Substitutions in a minibinder against a DUF6933 domain-containing protein

The target is a DUF6933 domain-containing protein from Gammaproteobacteria.

Target sequence: MIRLHCTKDLLKRLPLQANGRIRTPRHSRVAANDDDLETRLSGWHAKRLLIQRRQCLLFVHDATRFPVFVPAVLKAVFAALDYHFSTSFMNTLLKTGADNELMDRAQAALAPLVCDSVCDRSVQGTMNQMGQDLDYLFDDDRTPVNELTGYRQGAWLADRPCMVKGGKECLWPKQAMRDFLLDQGH

Starting minibinder sequence: MTAKELVRELYELARELFEAIDNSSVDDPDDDPEVKKIKKEIKKTIKELVKVAGLEDEYKDDDIDKFFLPDDGIDLLAIYEIADSARR

Here is the predicted structure of the unmutated complex.
Amino acid sequence: MIRLHCTKDLLKRLPLQANGRIRTPRHSRVAANDDDLETRLSGWHAKRLLIQRRQCLLFVHDATRFPVFVPAVLKAVFAALDYHFSTSFMNTLLKTGADNELMDRAQAALAPLVCDSVCDRSVQGTMNQMGQDLDYLFDDDRTPVNELTGYRQGAWLADRPCMVKGGKECLWPKQAMRDFLLDQGH
Amino acid sequence: MTAKELVRELYELARELFEAIDNSSVDDPDDDPEVKKIKKEIKKTIKELVKVAGLEDEYKDDDIDKFFLPDDGIDLLAIYEIADSARR
């Protein structure tokens, strides 16, 4: 499984089962690693954003701050979130220039989401900053957000420095995710 | 080519597709000859993966076009599921 820490606002929109798994249509299910064991990729936060009056989702990886942006979501995306998260993560990672070894490791770590309301304030701070960066990016209204996959925006966010530990450290999500996935579980 | 080798080929082609779309000077990238060339190679490679997986009856030509996402990506998760079902 992949643990997903949601804001309460997002959690209310998800068709959750009692165990925190999403009630997903069969054709939209992630079948790999469909057990109670966390994969290497586990530990994300997610929030809902409004951009150009459209619902969007931002996911941030806890350990690396790697972002996944899913623009202009409709109700059906919430029921198929396992699929959309996994597809958007893999395409965003590929767009950051990930090589075949990195893609193979990421693919092996895909799993269904298990959602809760736990909040890490440091990761929430990163999500808030990235939300502001996205608001700035769309401020001039040139590109309709509902025409995008979000991979370009996610890759752009991943190649920007994140200030962590109260501004005492700088984290580059693209490089951090690469190092994290290439680290053989040490 | 094995299913795993075809998936890795699709990673390379998808990187090329991203670059070709990003670098296109044509108003609609779908009209760009370089983008069209890469999409043709992706479609050919997906058809070979479907054949290796023994799923030709489940994936007709119209189904192959659905692997292209609306903007600039391919459905890597669906590609992985075909490859995982393959008997090599």

All structures and effects described here come from computation, not from experiment.

The first variant, E16Q in the binder's first helix, is predicted to leave binding about the same. Neither glutamate nor glutamine makes a steady contact with the target, so the charge seems to matter little here. The starting design stays.

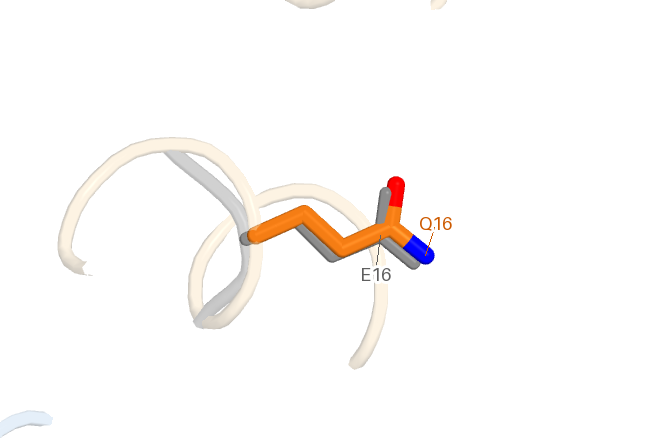
E16Q, with the old side chain gray and the new one orange; target residues, blue in other close-ups, are too distant to appear. Each close-up shows one of several predicted models, with close polar atoms joined by dashes; the text counts only contacts that most of the models share.

Y80H, in the fourth helix, is predicted to strengthen binding greatly. Both rings rest against target Gln107, and elsewhere binder Arg8 gains a salt bridge to target Glu101. The smaller ring may fit more comfortably, although the local contacts do not explain so large a gain. This becomes the best design so far.

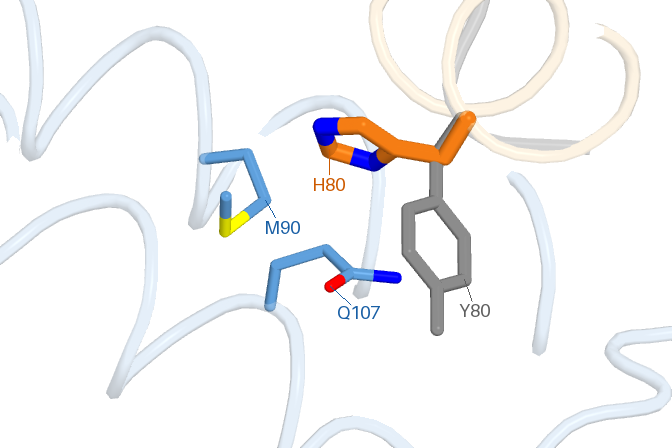
Y80H beside target Met90 and Gln107.

With R8T, in the first helix, the predicted effect is strongly negative. Arginine lies against target Asn100 and pairs with Glu101 and Asp104, whereas threonine only grazes Asn100. Losing both salt bridges to this acidic patch, with none to replace them, is a plausible cause, though several distant contacts also shift.

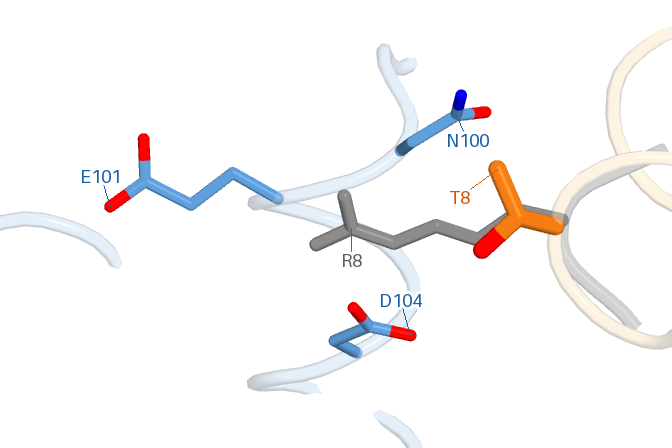
R8T with target Asn100, Glu101 and Asp104.

One helical turn away, K4D is predicted to impair binding severely. Lysine only brushes target Asp104, and aspartate makes no steady contact. Binder Arg8 also loses its bridge to Glu101, and binder Phe18 and Leu69 come off target Tyr151. Reversing a charge beside the acidic patch probably costs more than the light original contact would suggest.

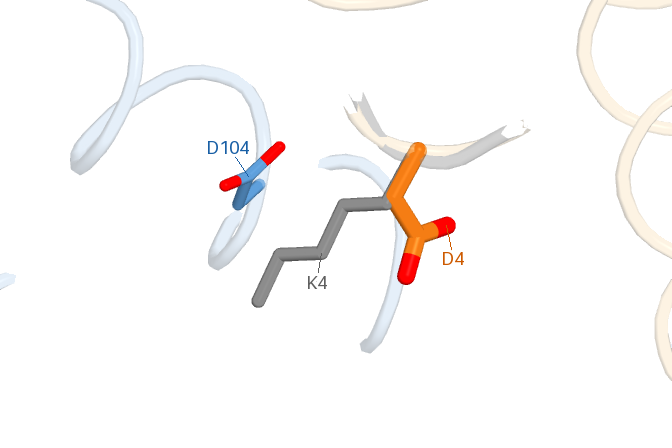
K4D near target Asp104.

D22H/I74V/D84I is predicted to weaken binding. In the first helix, the Asp22 salt bridge to target Lys95 gives way to a histidine that lies against target Arg152 and hydrogen bonds to it. Loop position 74 keeps its backbone hydrogen bond to target Asn91, and position 84, in the fourth helix, trades a faint contact with target Gln107 for one with Ala32. The lost salt bridge is a reasonable suspect, but the three substitutions cannot be separated.

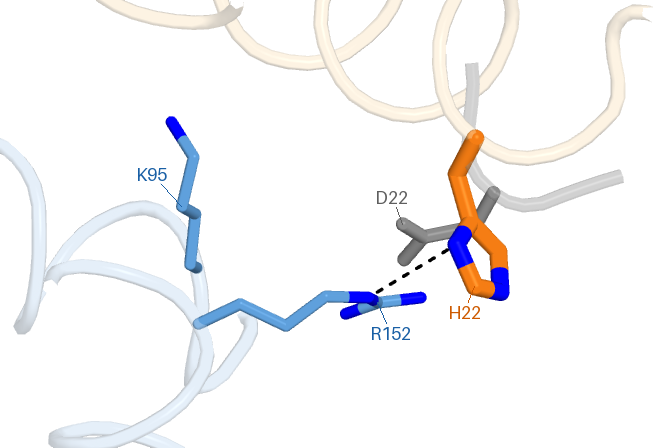
D22H with target Lys95 and Arg152.

For E81Q, in the fourth helix, the predicted effect is negative. Glutamate hardly reaches target Arg29, while glutamine hydrogen bonds to its backbone. That bond may not make up for removing a negative charge near an arginine, and the bridge from binder Arg8 to target Glu101 also disappears.

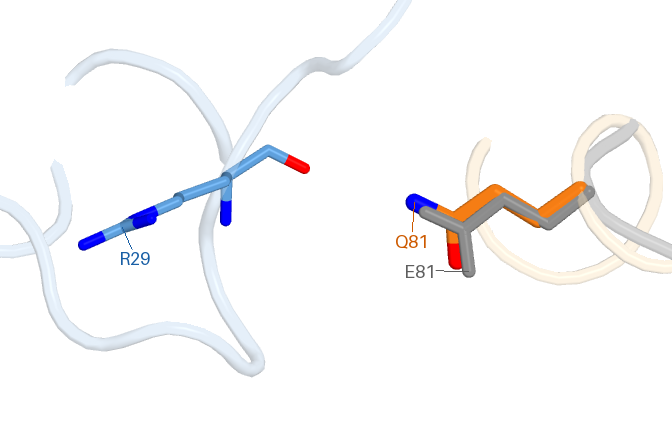
E81Q beside target Arg29.

P70G, in the loop before the fourth helix, is predicted to improve binding greatly. Both residues only skim target Thr149, and binder Leu69 loses its packing against target Tyr151, so the contacts offer no explanation. Glycine may let the loop adopt a backbone shape that proline forbids. The best design so far now carries Y80H/P70G.

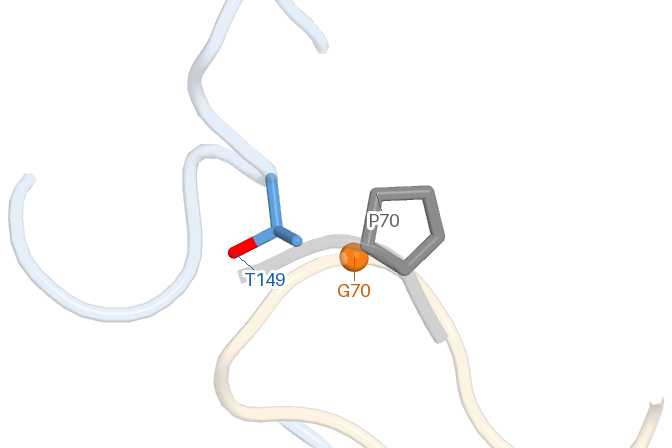
P70G near target Thr149.

F18M, in the first helix, has an essentially neutral predicted effect and is not kept. Phenylalanine sits against target Leu94, Lys95 and Tyr151; methionine keeps the first two and exchanges Tyr151 for Asn91. A flexible hydrophobic chain appears to cover this surface about as well as the ring.

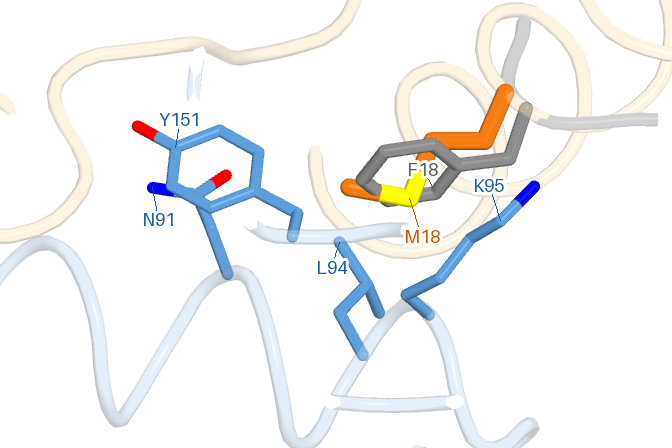
F18M with target Asn91, Leu94, Lys95 and Tyr151.

Back in the loop, L69F is predicted to weaken binding. Leucine lightly touches target Tyr83, Thr87, Asn91, Thr149 and Tyr151. Phenylalanine settles on Thr87, while binder Asp75 loses its packing against Tyr83. The larger, stiffer side chain may disturb how the rest of the loop sits.

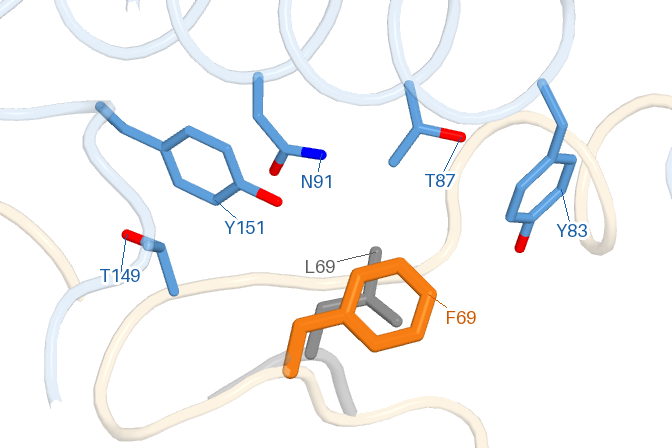
L69F among target Tyr83, Thr87, Asn91, Thr149 and Tyr151.

L69Q, at the same position, is predicted to impair binding. In place of leucine's light contacts, glutamine hydrogen bonds to target Tyr83, Thr87, Asn91 and Tyr151, and binder Phe18 loses its packing against Tyr151. Polar groups must shed water to form such bonds, and the exchange may not pay here. Leu69 stays.

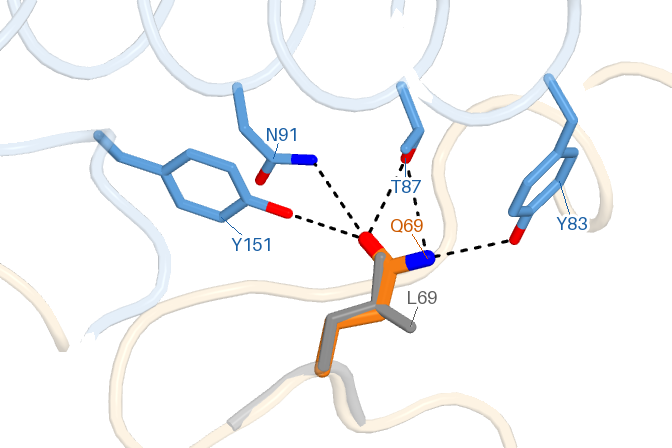
L69Q among target Tyr83, Thr87, Asn91 and Tyr151.

The predicted effect of R8D/F67M/L77I is positive. Position 8 gives up its packing on target Asn100 and its salt bridge to Asp104, leaving two negative charges close together, but binder Lys4 now bridges to Asp104. That handover may be why losing arginine is tolerated here, unlike in R8T. Position 67, in the third helix, has no steady target contact before or after. In the fourth helix, Ile77 lies against target Tyr83, Ser86 and Thr87, just as leucine does. No single substitution can be credited, and all three join the best design so far.

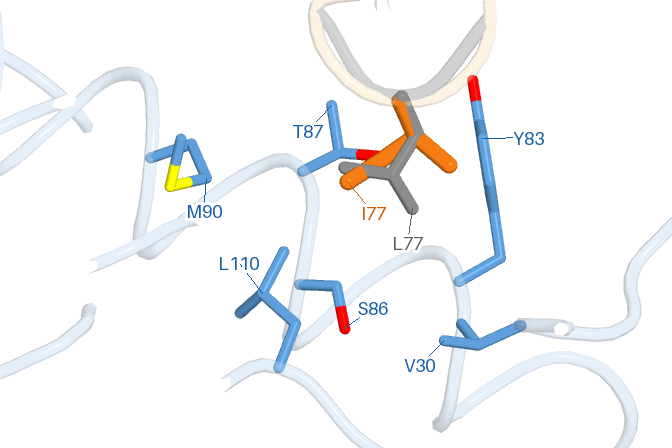
L77I with target Val30, Tyr83, Ser86, Thr87, Met90 and Leu110.

F18M/D31N/R87E leaves predicted binding about where it is. Methionine again exchanges target Tyr151 for Asn91, while loop position 31 and position 87 in the fourth helix have no steady target contact in either form. Binder Tyr11 gains a hydrogen bond to target Asp104, and binder Leu76 comes off Asn91, changes that may offset each other. None of the substitutions is carried forward.

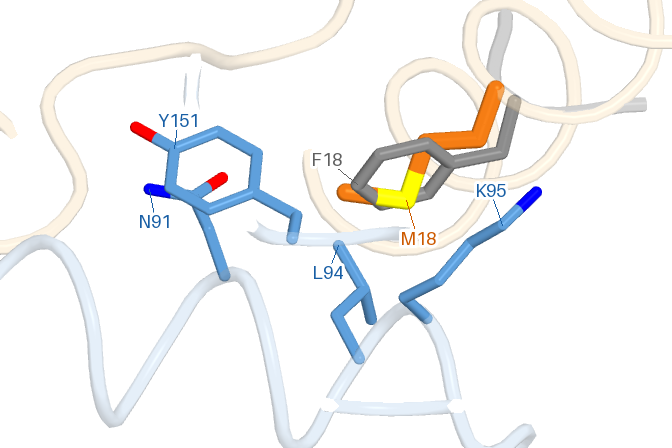
F18M, from F18M/D31N/R87E, with target Asn91, Leu94, Lys95 and Tyr151.

Made alone on the best design so far, F18M is predicted neither to strengthen nor to weaken binding appreciably. The same contact exchanges recur, and binder Leu69 now rests on target Thr87. This suggests that D31N/R87E masks no real effect of methionine in the previous variant. Phe18 is retained.

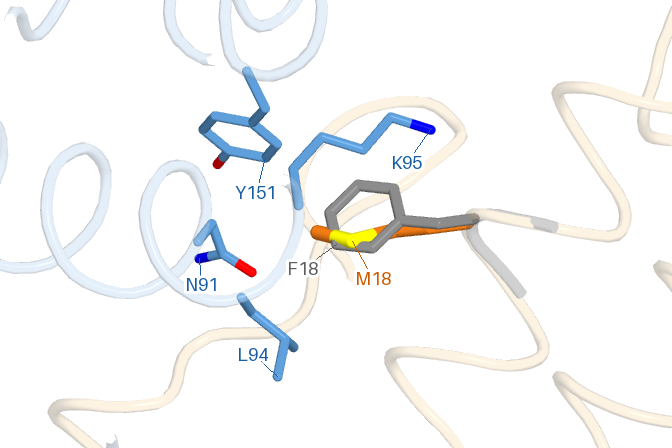
F18M alone, with target Asn91, Leu94, Lys95 and Tyr151.

H80N makes little difference to predicted binding, so His80 stays. Asparagine keeps the packing against target Gln107 and adds a hydrogen bond to it. Since histidine and asparagine do about equally well, their shared compact, polar character may matter more than the extra bond.

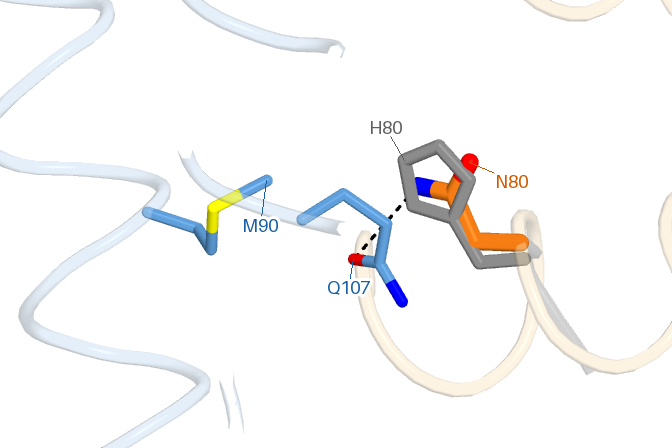
H80N beside target Met90 and Gln107.

D8E/A14S/F18W, all in the first helix, is predicted to weaken binding. Glu8 reaches target Asn100 but remains near the like charge of Asp104, and Ser14 only brushes target Leu94, as alanine does. Trp18 keeps target Leu94 and Lys95 but loses Tyr151. Binder Tyr11 shifts from Asn100 to Leu94, and binder Arg15 loses its packing on target Leu94 and Asp99. The bulky indole may displace these neighbors, although its effect is not isolated.

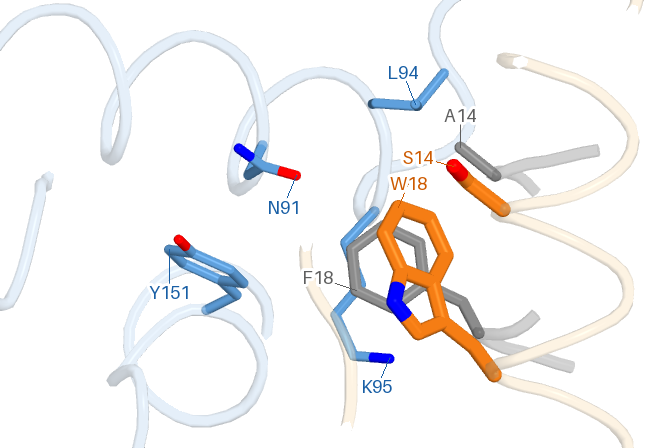
F18W and A14S with target Asn91, Leu94, Lys95 and Tyr151.

The best design overall carries R8D/F67M/P70G/L77I/Y80H and is predicted to bind far more strongly than the starting design, with a confidently modelled interface.

Final sequence: MTAKELVDELYELARELFEAIDNSSVDDPDDDPEVKKIKKEIKKTIKELVKVAGLEDEYKDDDIDKMFLGDDGIDLIAIHEIADSARR

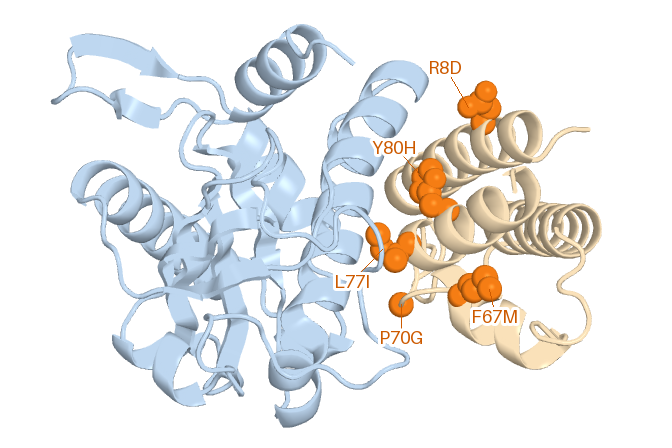
The final complex, with the target pale blue, the binder pale orange and side chains that differ from the start as orange spheres.

Against this target, the predictions favor an interface built from two helices and a loop. On the binder's first helix, Tyr11 covers target Asn100 and Met103, and Arg15 lies along target Leu94 and Asp99 while hydrogen bonding to Asn100 and the Ala98 backbone; neither binder position is tested by substitution. Position 18 suits phenylalanine or methionine. A positive side chain within reach of target Asp104 appears useful, supplied by Arg8 or Lys4, and Asp22 provides an acidic partner for target Lys95.

In the binder's loop, Asp72, the Ile74 backbone and Asp75 hydrogen bond to target Thr149, Asn91 and Tyr83, respectively, and the predictions favor leucine at 69 and glycine at 70. The fourth helix contributes aliphatic side chains, Leu76 against target Met90 and Asn91 and Ile77 against target Tyr83, Ser86 and Thr87. Position 80, facing target Gln107, suits a compact polar residue such as histidine or asparagine.

The predictions argue against aspartate at binder position 4, removing Arg8 without a replacement salt bridge, phenylalanine or glutamine at 69, and glutamine in place of Glu81. Tryptophan at 18 and histidine at 22 deserve caution, though each appears only in combination. Extra hydrogen bonds are a poor guide on their own, since those added at 69, 80 and 81 bring no predicted gain in binding.